A protein surface built largely from alanine, glycine, threonine and leucine offers a binder few charges to pair with. A partner has to rely mostly on fitting nonpolar shapes together, while satisfying any exposed backbone groups it covers. That is the problem posed by this site on a tetratricopeptide repeat protein from Sphingomonas, where a stretch of helix rich in such residues lies near a loop leading to an arginine.

The target sequence is: MLGYAAGTLVGIGGDIDIADQLIDRALVIHPASGASLFWGGWVDIARANPARAITRFEQALRMNPRSAVRPQALTGIGLGLLAQGEVARARAALREAVQYLPYAPVTLAALIVAFTLHGEEQEAAPFATRLSGLGGTRSIDATIRDPKMRALLDTTLARYAKPQAVNASLHKTPRISGESSR

The starting design is a 72-residue minibinder: DDDLEEGLELLAFLAFEFADFMSDSQLKKFRRAFLEFIKEVMDTDDDEEAMKLLVKFMRKLYDIMKDDDDDD

The two are predicted to dock like this:
Amino acid sequence: MLGYAAGTLVGIGGDIDIADQLIDRALVIHPASGASLFWGGWVDIARANPARAITRFEQALRMNPRSAVRPQALTGIGLGLLAQGEVARARAALREAVQYLPYAPVTLAALIVAFTLHGEEQEAAPFATRLSGLGGTRSIDATIRDPKMRALLDTTLARYAKPQAVNASLHKTPRISGESSR
Amino acid sequence: DDDLEEGLELLAFLAFEFADFMSDSQLKKFRRAFLEFIKEVMDTDDDEEAMKLLVKFMRKLYDIMKDDDDDD
Repeated sequence: MLGYAAGTLVGIGGDIDIADQLIDRALVIHPASGASLFWGGWVDIARANPARAITRFEQALRMNPRSAVRPQALTGIGLGLLAQGEVARARAALREAVQYLPYAPVTLAALIVAFTLHGEEQEAAPFATRLSGLGGTRSIDATIRDPKMRALLDTTLARYAKPQAVNASLHKTPRISGESSR
Repeated sequence: DDDLEEGLELLAFLAFEFADFMSDSQLKKFRRAFLEFIKEVMDTDDDEEAMKLLVKFMRKLYDIMKDDDDDD
């Protein structure tokens, strides 16, 4: 129960110090709780503790290798590995995760970073287009709170912006395409 | 209780999905109401009381989500 409450706090952009306290209590009560390990991993990502996040996610997956949340755990592992500079390992985890989470903003963001740092901009570009087509990014804000990782993500995504203006002058002609009434 | 744990599990996953559909005002209200729920549920060992507290919170959440329709 405390693990799920901690996960909720992360997802709503809440107080991650309180979330960490809830996970600590949950793991004192039940040290091998798969749910508490999984949500504790996400609390650790949000708190910029990648080493503990990876350990907790991996322990949760060892206890239940076919967990329904395996793709979400792999996303978290990928983010932790990126924070540690382990690009090739992050890329592998995130490629698996995206097969099951093809429209998850956090998974897409992490994968774009992993491909870009791995020198695979051609592979990253379609995922960057997909991410830009999604309506919201608050889950990215809620989970990736480390300023260093945020800057890396922002710089990476800028590389895939449409090249209609190298000078960044948007000269944005109005988009009239919303005129259809059919 | 299994229903309580399932409800909290659903809430945790929905929190990640719903953040993109909430205004900043709604999220602030959500965070405040949820912290009150945590305080209250941590003060009880009774699963039936904890379930009542969850239902009370979920009704507050419904009101918060309805409020966005009024604001915009």

The binder's first helix runs from the target's Met1 and Tyr4 toward Arg138, and its second lies against the target's Leu9, Ile12 and Leu22. Each candidate carries changes chosen by a script and is compared with the parent, the best design so far. All the structures and binding outcomes here come from prediction, and none has been measured.

Does the E9Y and F16L candidate retain less predicted affinity than the parent? Yes, far less. In the binder's first helix, Tyr9 meets the target's Tyr4 just as glutamate does. Phe16, however, reaches the target's Val10, Gly11, Trp39 and Thr143, and leucine keeps only Gly11. That lost packing may contribute, though the two changes can't be separated.

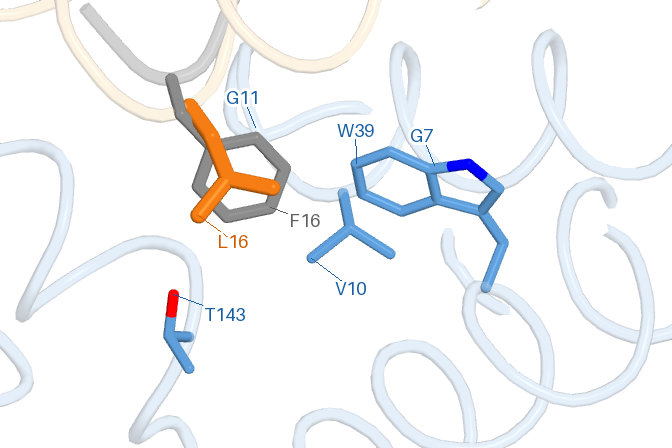
F16L beside the target's Val10, Gly11, Trp39 and Thr143, with the old side chain gray, the new one orange and target residues blue. Each close-up shows one of several predicted models, with close polar atoms joined by dashes; the discussion ignores those that don't recur across predictions.

Are E5M and F34L bad news for predicted binding? Yes, very bad, and the binder no longer finds a reliable position. In the parent, Glu5 rests on the target's Tyr4, while Phe34 in the second helix spreads across the target's Ala5, Thr8, Leu9 and Ile12. Leucine may be too small to cover that patch.

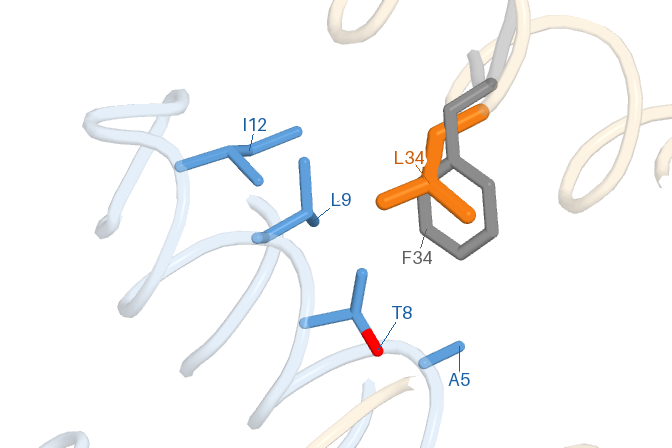
F34L with the target's Ala5, Thr8, Leu9 and Ile12.

Would E9K and F13M tighten or loosen the modelled grip? Tighten it, and this candidate becomes the parent. Lys9 still leans on the target's Tyr4, and Met13 inherits phenylalanine's contacts with the target's Trp39 and Val69. The binder's Leu35 gains the target's Leu9, but its Phe16 and Asp20 shed contacts. Flexible methionine may settle more easily than a ring, yet the contacts give no clear explanation.

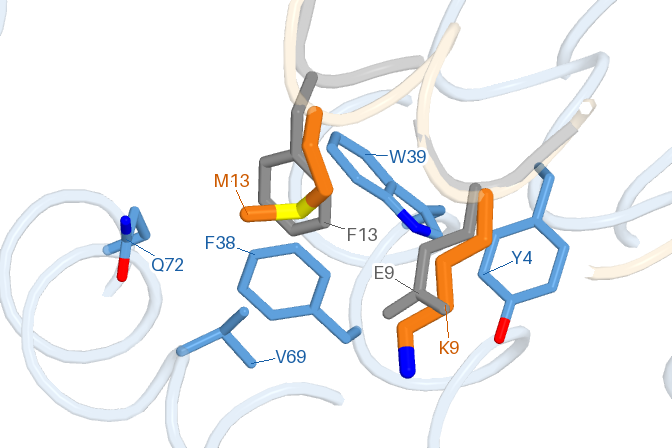
F13M and E9K near the target's Tyr4, Trp39 and Val69.

Are L11V and F30Y likely to make the binder stickier? No, it is predicted to be much less sticky, so the parent stays. Val11 still touches the target's Thr8, and Tyr30 still touches Thr8 and Ile12. With those partners unchanged, the cause is uncertain. Valine favors helices less than leucine does, and tyrosine's hydroxyl is costly to bury without a hydrogen bond.

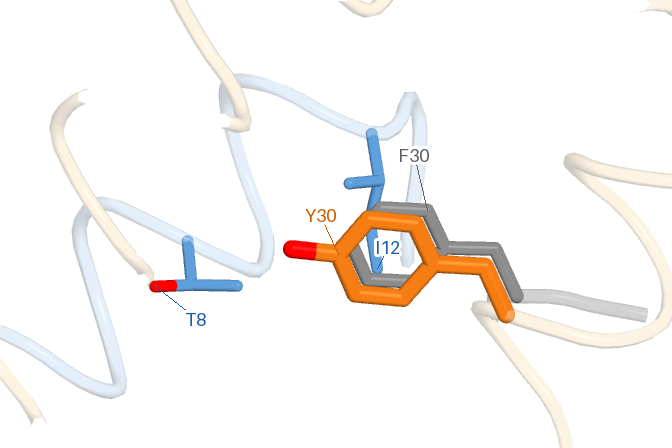
F30Y next to the target's Thr8 and Ile12.

How would L11H and F34A change the binder's predicted engagement? They weaken it greatly. His11 loses leucine's hold on the target's Thr8, and Ala34 keeps only Ile12 from the patch that phenylalanine covers. The binder shifts, giving up its backbone hydrogen bond from Ala12 to Thr8. Its Glu6 finds the target's Asn64 and Ser67, but these polar contacts apparently can't replace the nonpolar packing.

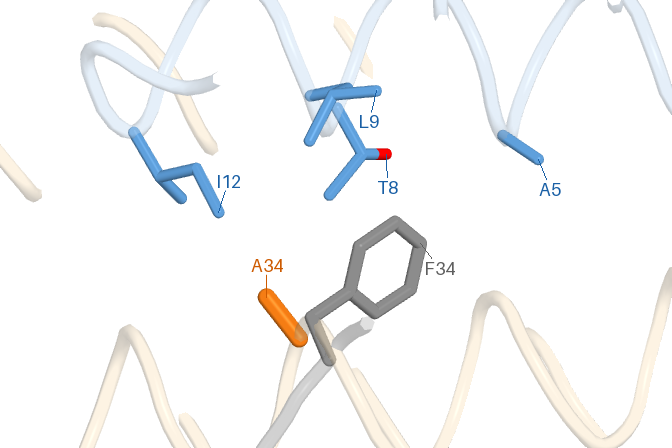
F34A with the target's Ala5, Thr8, Leu9 and Ile12.

Is the L8E and L35I candidate expected to hold less affinity than the parent? Yes, much less, with no dependable placement on the target. The parent's Leu8 sits against the target's Met1 and Tyr4, and its Leu35 against Leu9 and Ile18. Glutamate brings a charge to a greasy contact and isoleucine branches close to the backbone, so either could be disruptive.

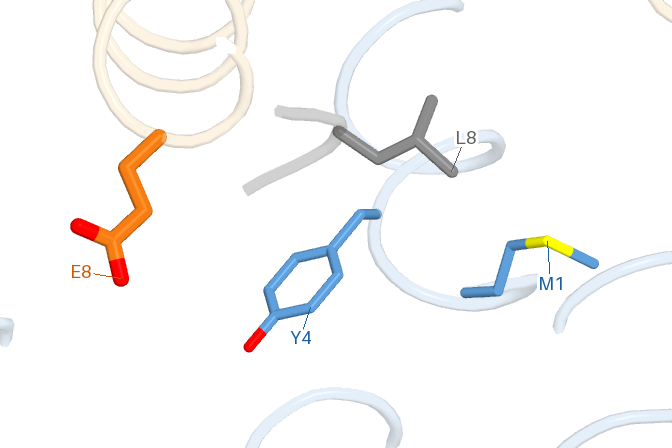
L8E by the target's Met1 and Tyr4, with the candidate overlaid on the parent's pose.

Do L8M and F16G spell trouble for predicted binding? No, they are good news, and both carry forward into a new parent. Met8 keeps the target's Met1 and Tyr4 and adds Ala5. Gly16 gives up the ring's packing on the target's Gly11, Trp42, Ser139 and Thr143, only grazing Gly11 and Ser139.

Nearby, the binder's Ala19 gains a backbone hydrogen bond to the target's Arg138, Asp20 packs against Ser139, and Phe21 reaches Gly135. Removing the ring may let this end of the helix settle against the loop, although methionine could account for the gain too. Lost packing at position 16 is evidently not always costly, so it can't be the whole story for the Leu16 candidate.

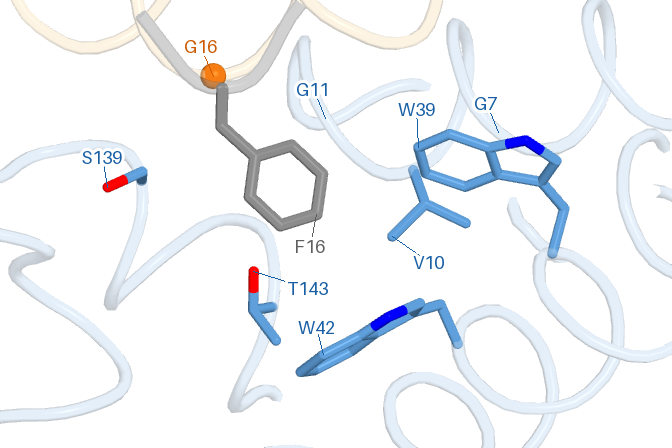
F16G among the target's Gly11, Trp39, Trp42, Ser139 and Thr143.

Would D20Q and L27E make the predicted grip tighter or looser? Far looser. The binder's Asp20 hydrogen-bonds to the backbone of the target's Arg138 and Ser139, and to the serine side chain. A short carboxylate suits such a loop, whereas the longer, neutral Gln20 merely brushes Arg138. Glu27 forms a salt bridge with that arginine but abandons leucine's packing on the target's Ile12. The new charge pair seems poor compensation.

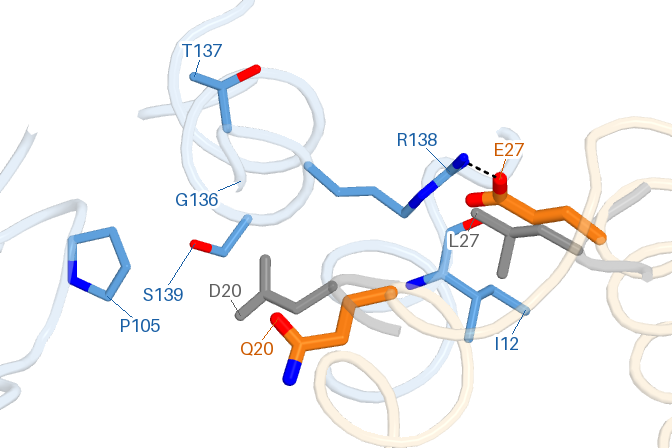
D20Q and L27E with the target's Ile12 and its Gly136 to Ser139 stretch.

Should we expect D3E and M42L to make the binder stickier? No, it is likely about unchanged, and the parent stays. Neither acid at binder position 3 has a lasting target contact. Met42, in the second helix, rests on the target's Leu2, Leu22 and Arg25, which leucine only skims. Close packing here appears to matter little.

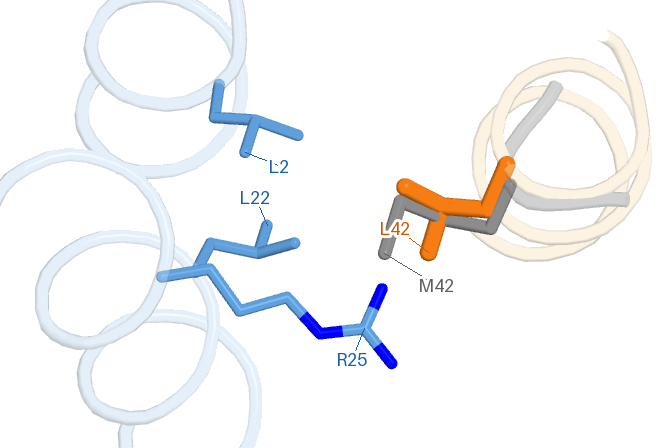
M42L beside the target's Leu2, Leu22 and Arg25.

What would L11V and E36K do to modelled engagement? They weaken it. Binder position 36 stays clear of the target with either charge, and Val11 keeps the contact with the target's Thr8. Next door, however, the binder's Ala12 and Met13 lose the target's Trp39, and Met13 also loses Val69. Valine may subtly alter how the first helix sits.

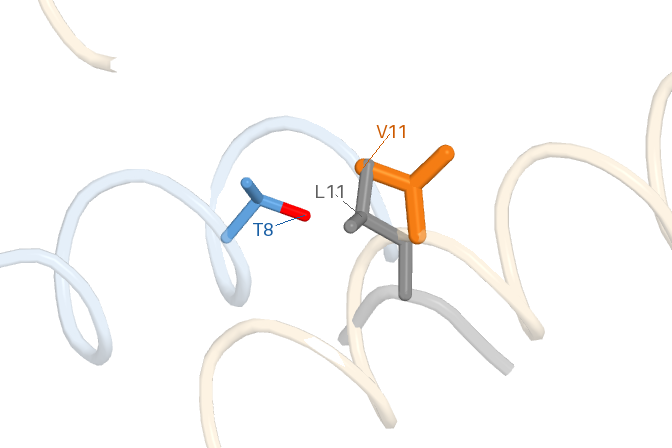
L11V against the target's Thr8.

Does the M8Y and L35F candidate keep less computed affinity than the parent? Yes, far less. Tyr8 holds the target's Met1 and Tyr4 but misses Ala5, which methionine reaches. Phe35 settles on the target's Ile18, where leucine makes only glancing contact, and the binder's Met42 loses the target's Arg25. Rigid rings may be too bulky at one or both positions.

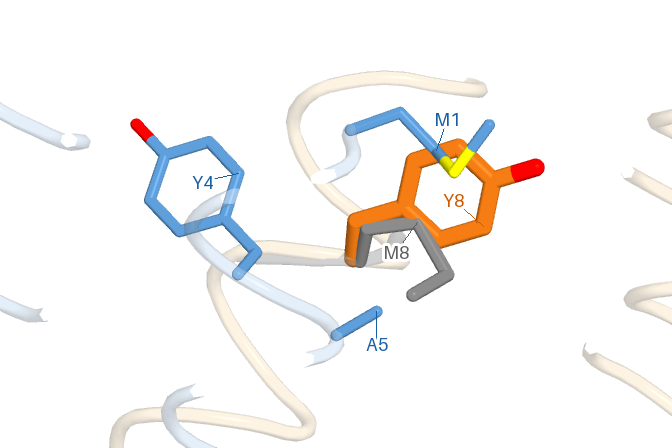
M8Y with the target's Met1, Tyr4 and Ala5.

Are F18I and M42L bad news for the predicted interaction? No, neither good nor bad, and they are not kept. Binder position 18 has no consistent target partner before or after, and Leu42 again only skims the target's Leu2, Leu22 and Arg25. The binder's Met13 loses the target's Trp39 and Val69 here too, so that loss alone need not mean a poorer design.

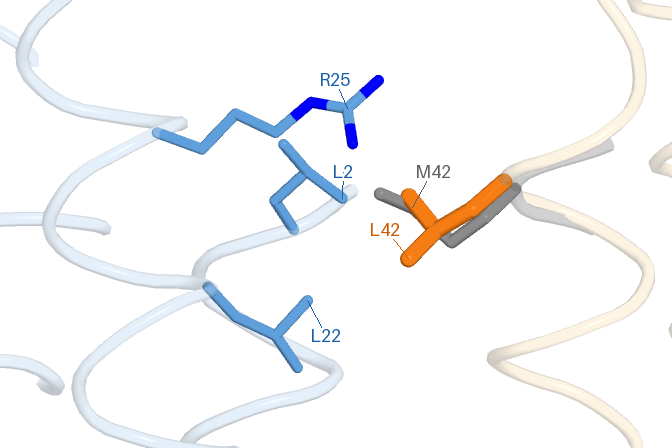
M42L near the target's Leu2, Leu22 and Arg25.

Would L4V and E5Y firm up or loosen the modelled hold? Loosen it. At the start of the binder's first helix, Leu4 touches the target's Met1, and the shorter valine falls out of contact. Tyr5 picks up Met1 but leaves the target's Tyr4, glutamate's partner. The ring apparently does not make up for what is lost.

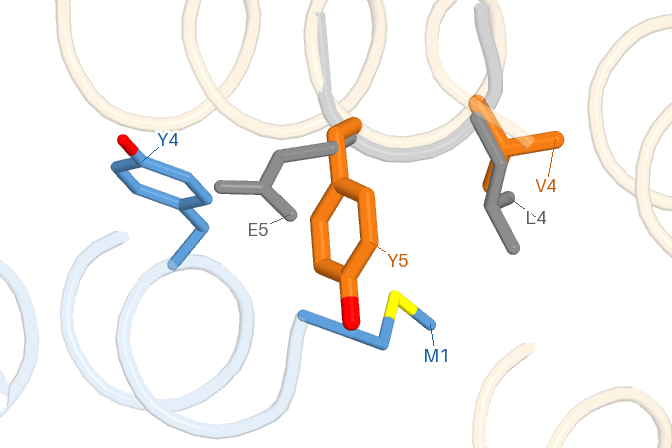
E5Y and L4V with the target's Met1 and Tyr4.

Are F30Y and F34I likely to give a stickier binder? No, the prediction is for a far less sticky one. Tyr30 keeps phenylalanine's contact with the target's Ile12. Ile34 retains the target's Thr8 and Ile12 but loses Ala5 and Leu9, even as the binder's Ile38 picks up Ala5. Leucine, alanine and isoleucine at position 34 all accompany large losses, suggesting a need for the broad ring, though each comes with a second change.

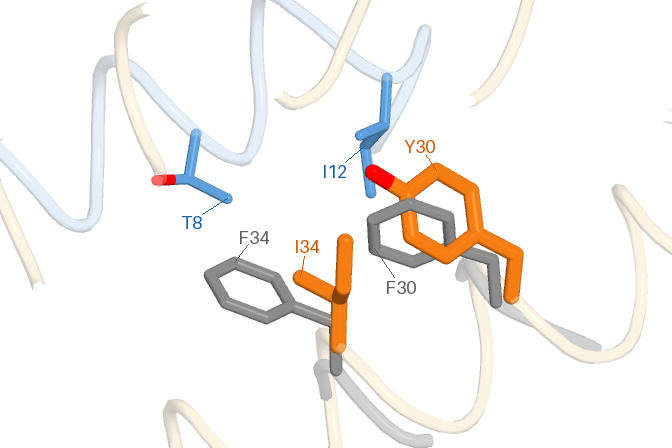
F34I and F30Y by the target's Thr8 and Ile12, with the parent overlaid on the new pose.

How would D3E and L11V affect predicted engagement? They weaken it. Binder position 3 remains off the interface, and Val11 still meets the target's Thr8, while the binder's Ala12 and Met13 again lose the target's Trp39. Since D3E appears harmless alongside M42L, valine is the likely cause. Its branched side chain may fit this helix less well than leucine.

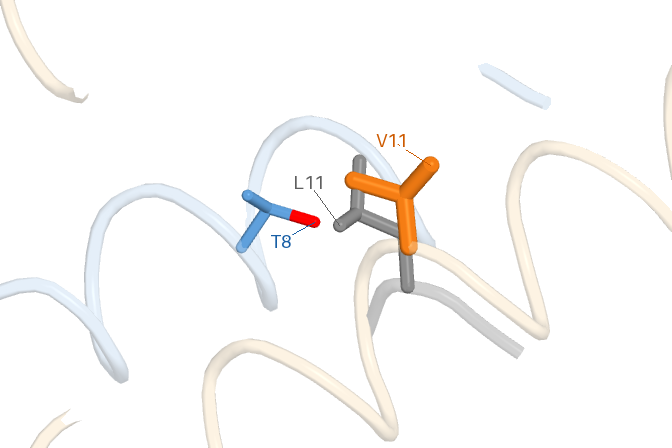
L11V at the target's Thr8.

Is the L11V and F30R candidate predicted to retain less affinity than the parent? Yes, far less, and it has no trustworthy bound position. In the parent, Leu11 covers the target's Thr8 and Phe30 its Ile12. The drop exceeds that of valine paired with changes away from the interface, which suggests that a charged arginine is unwelcome beside the nonpolar Ile12.

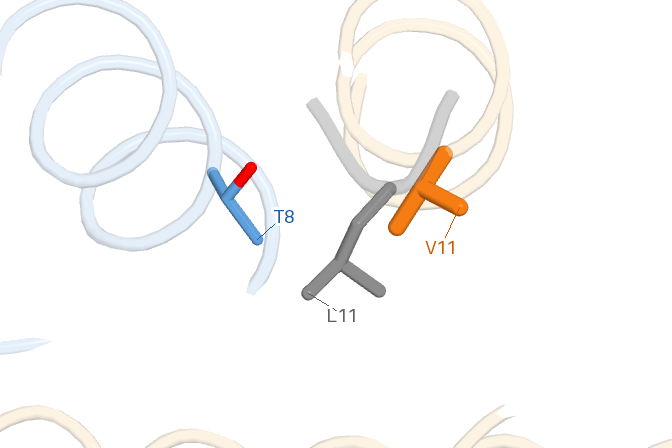
L11V alongside the target's Thr8.

Are G16Q and V41W bad news for modelled binding? No, they make little difference, and the parent stands. Gln16 reaches the target's Ser139 and Thr143, where glycine has almost no contact. In the second helix, Trp41 keeps valine's contact with the target's Met1 and adds Leu2. The extra contact brings no clear gain, but it suggests that position 16 can take a flexible polar side chain.

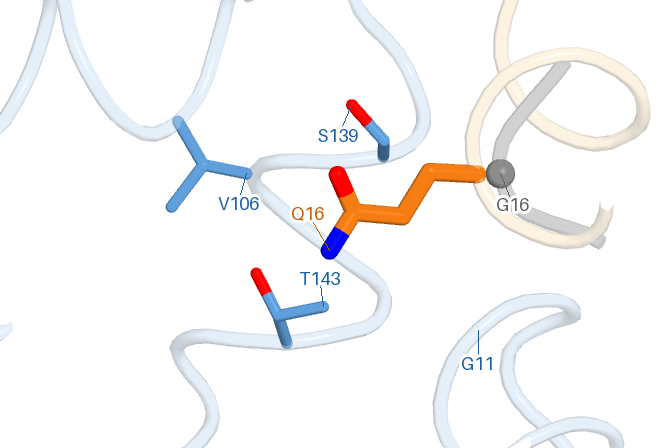
G16Q with the target's Gly11, Val106, Ser139 and Thr143.

The best design overall carries L8M, E9K, F13M and F16G. It is predicted to bind far better than the starting design, with a confidently modelled interface.

Its sequence is: DDDLEEGMKLLAMLAGEFADFMSDSQLKKFRRAFLEFIKEVMDTDDDEEAMKLLVKFMRKLYDIMKDDDDDD

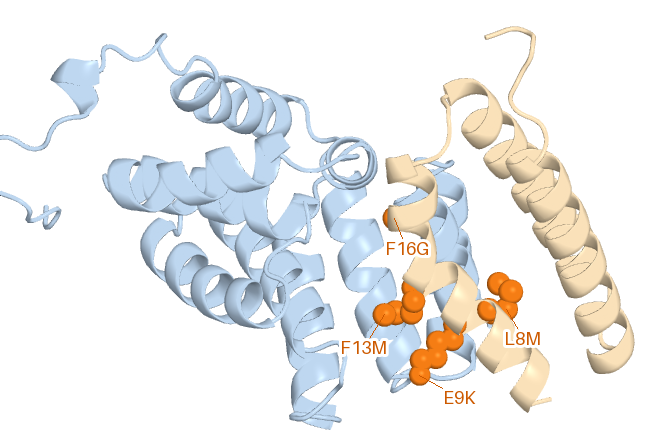
The final complex, with the target pale blue, the binder pale orange and the side chains that differ from the start as orange spheres.

Because the changes come in pairs, lessons about single positions are inferences. The predictions favor a nonpolar face over the target's first helix: phenylalanine at binder position 34 spanning Ala5, Thr8, Leu9 and Ile12, Phe30 and Leu27 against Ile12, and Leu11 against Thr8. They favor flexible methionine at 8, beside the target's Met1, Tyr4 and Ala5, with the binder's Leu4 and Lys9 nearby, and methionine at 13 facing the target's Trp39 and Val69. Position 16 does well without a ring, taking glycine or glutamine.

At the target's Arg138 and Ser139, the predictions favor keeping the binder's short Asp20 and its hydrogen bonds. The best model also retains a salt bridge from the binder's Asp24 to Arg138 and hydrogen bonds from its Arg31 to the backbone of the target's Ile12 and Gly13, though no candidate tests them. Binder positions 3, 18, 41 and 42 look tolerant of the changes tried.

The predictions argue against shrinking the binder's Phe34, putting valine at 11, adding charge at 8, 27 or 30, and placing tyrosine at 8 or 30. They favor nonpolar side chains that match this surface closely, and give little reward for added bulk alone.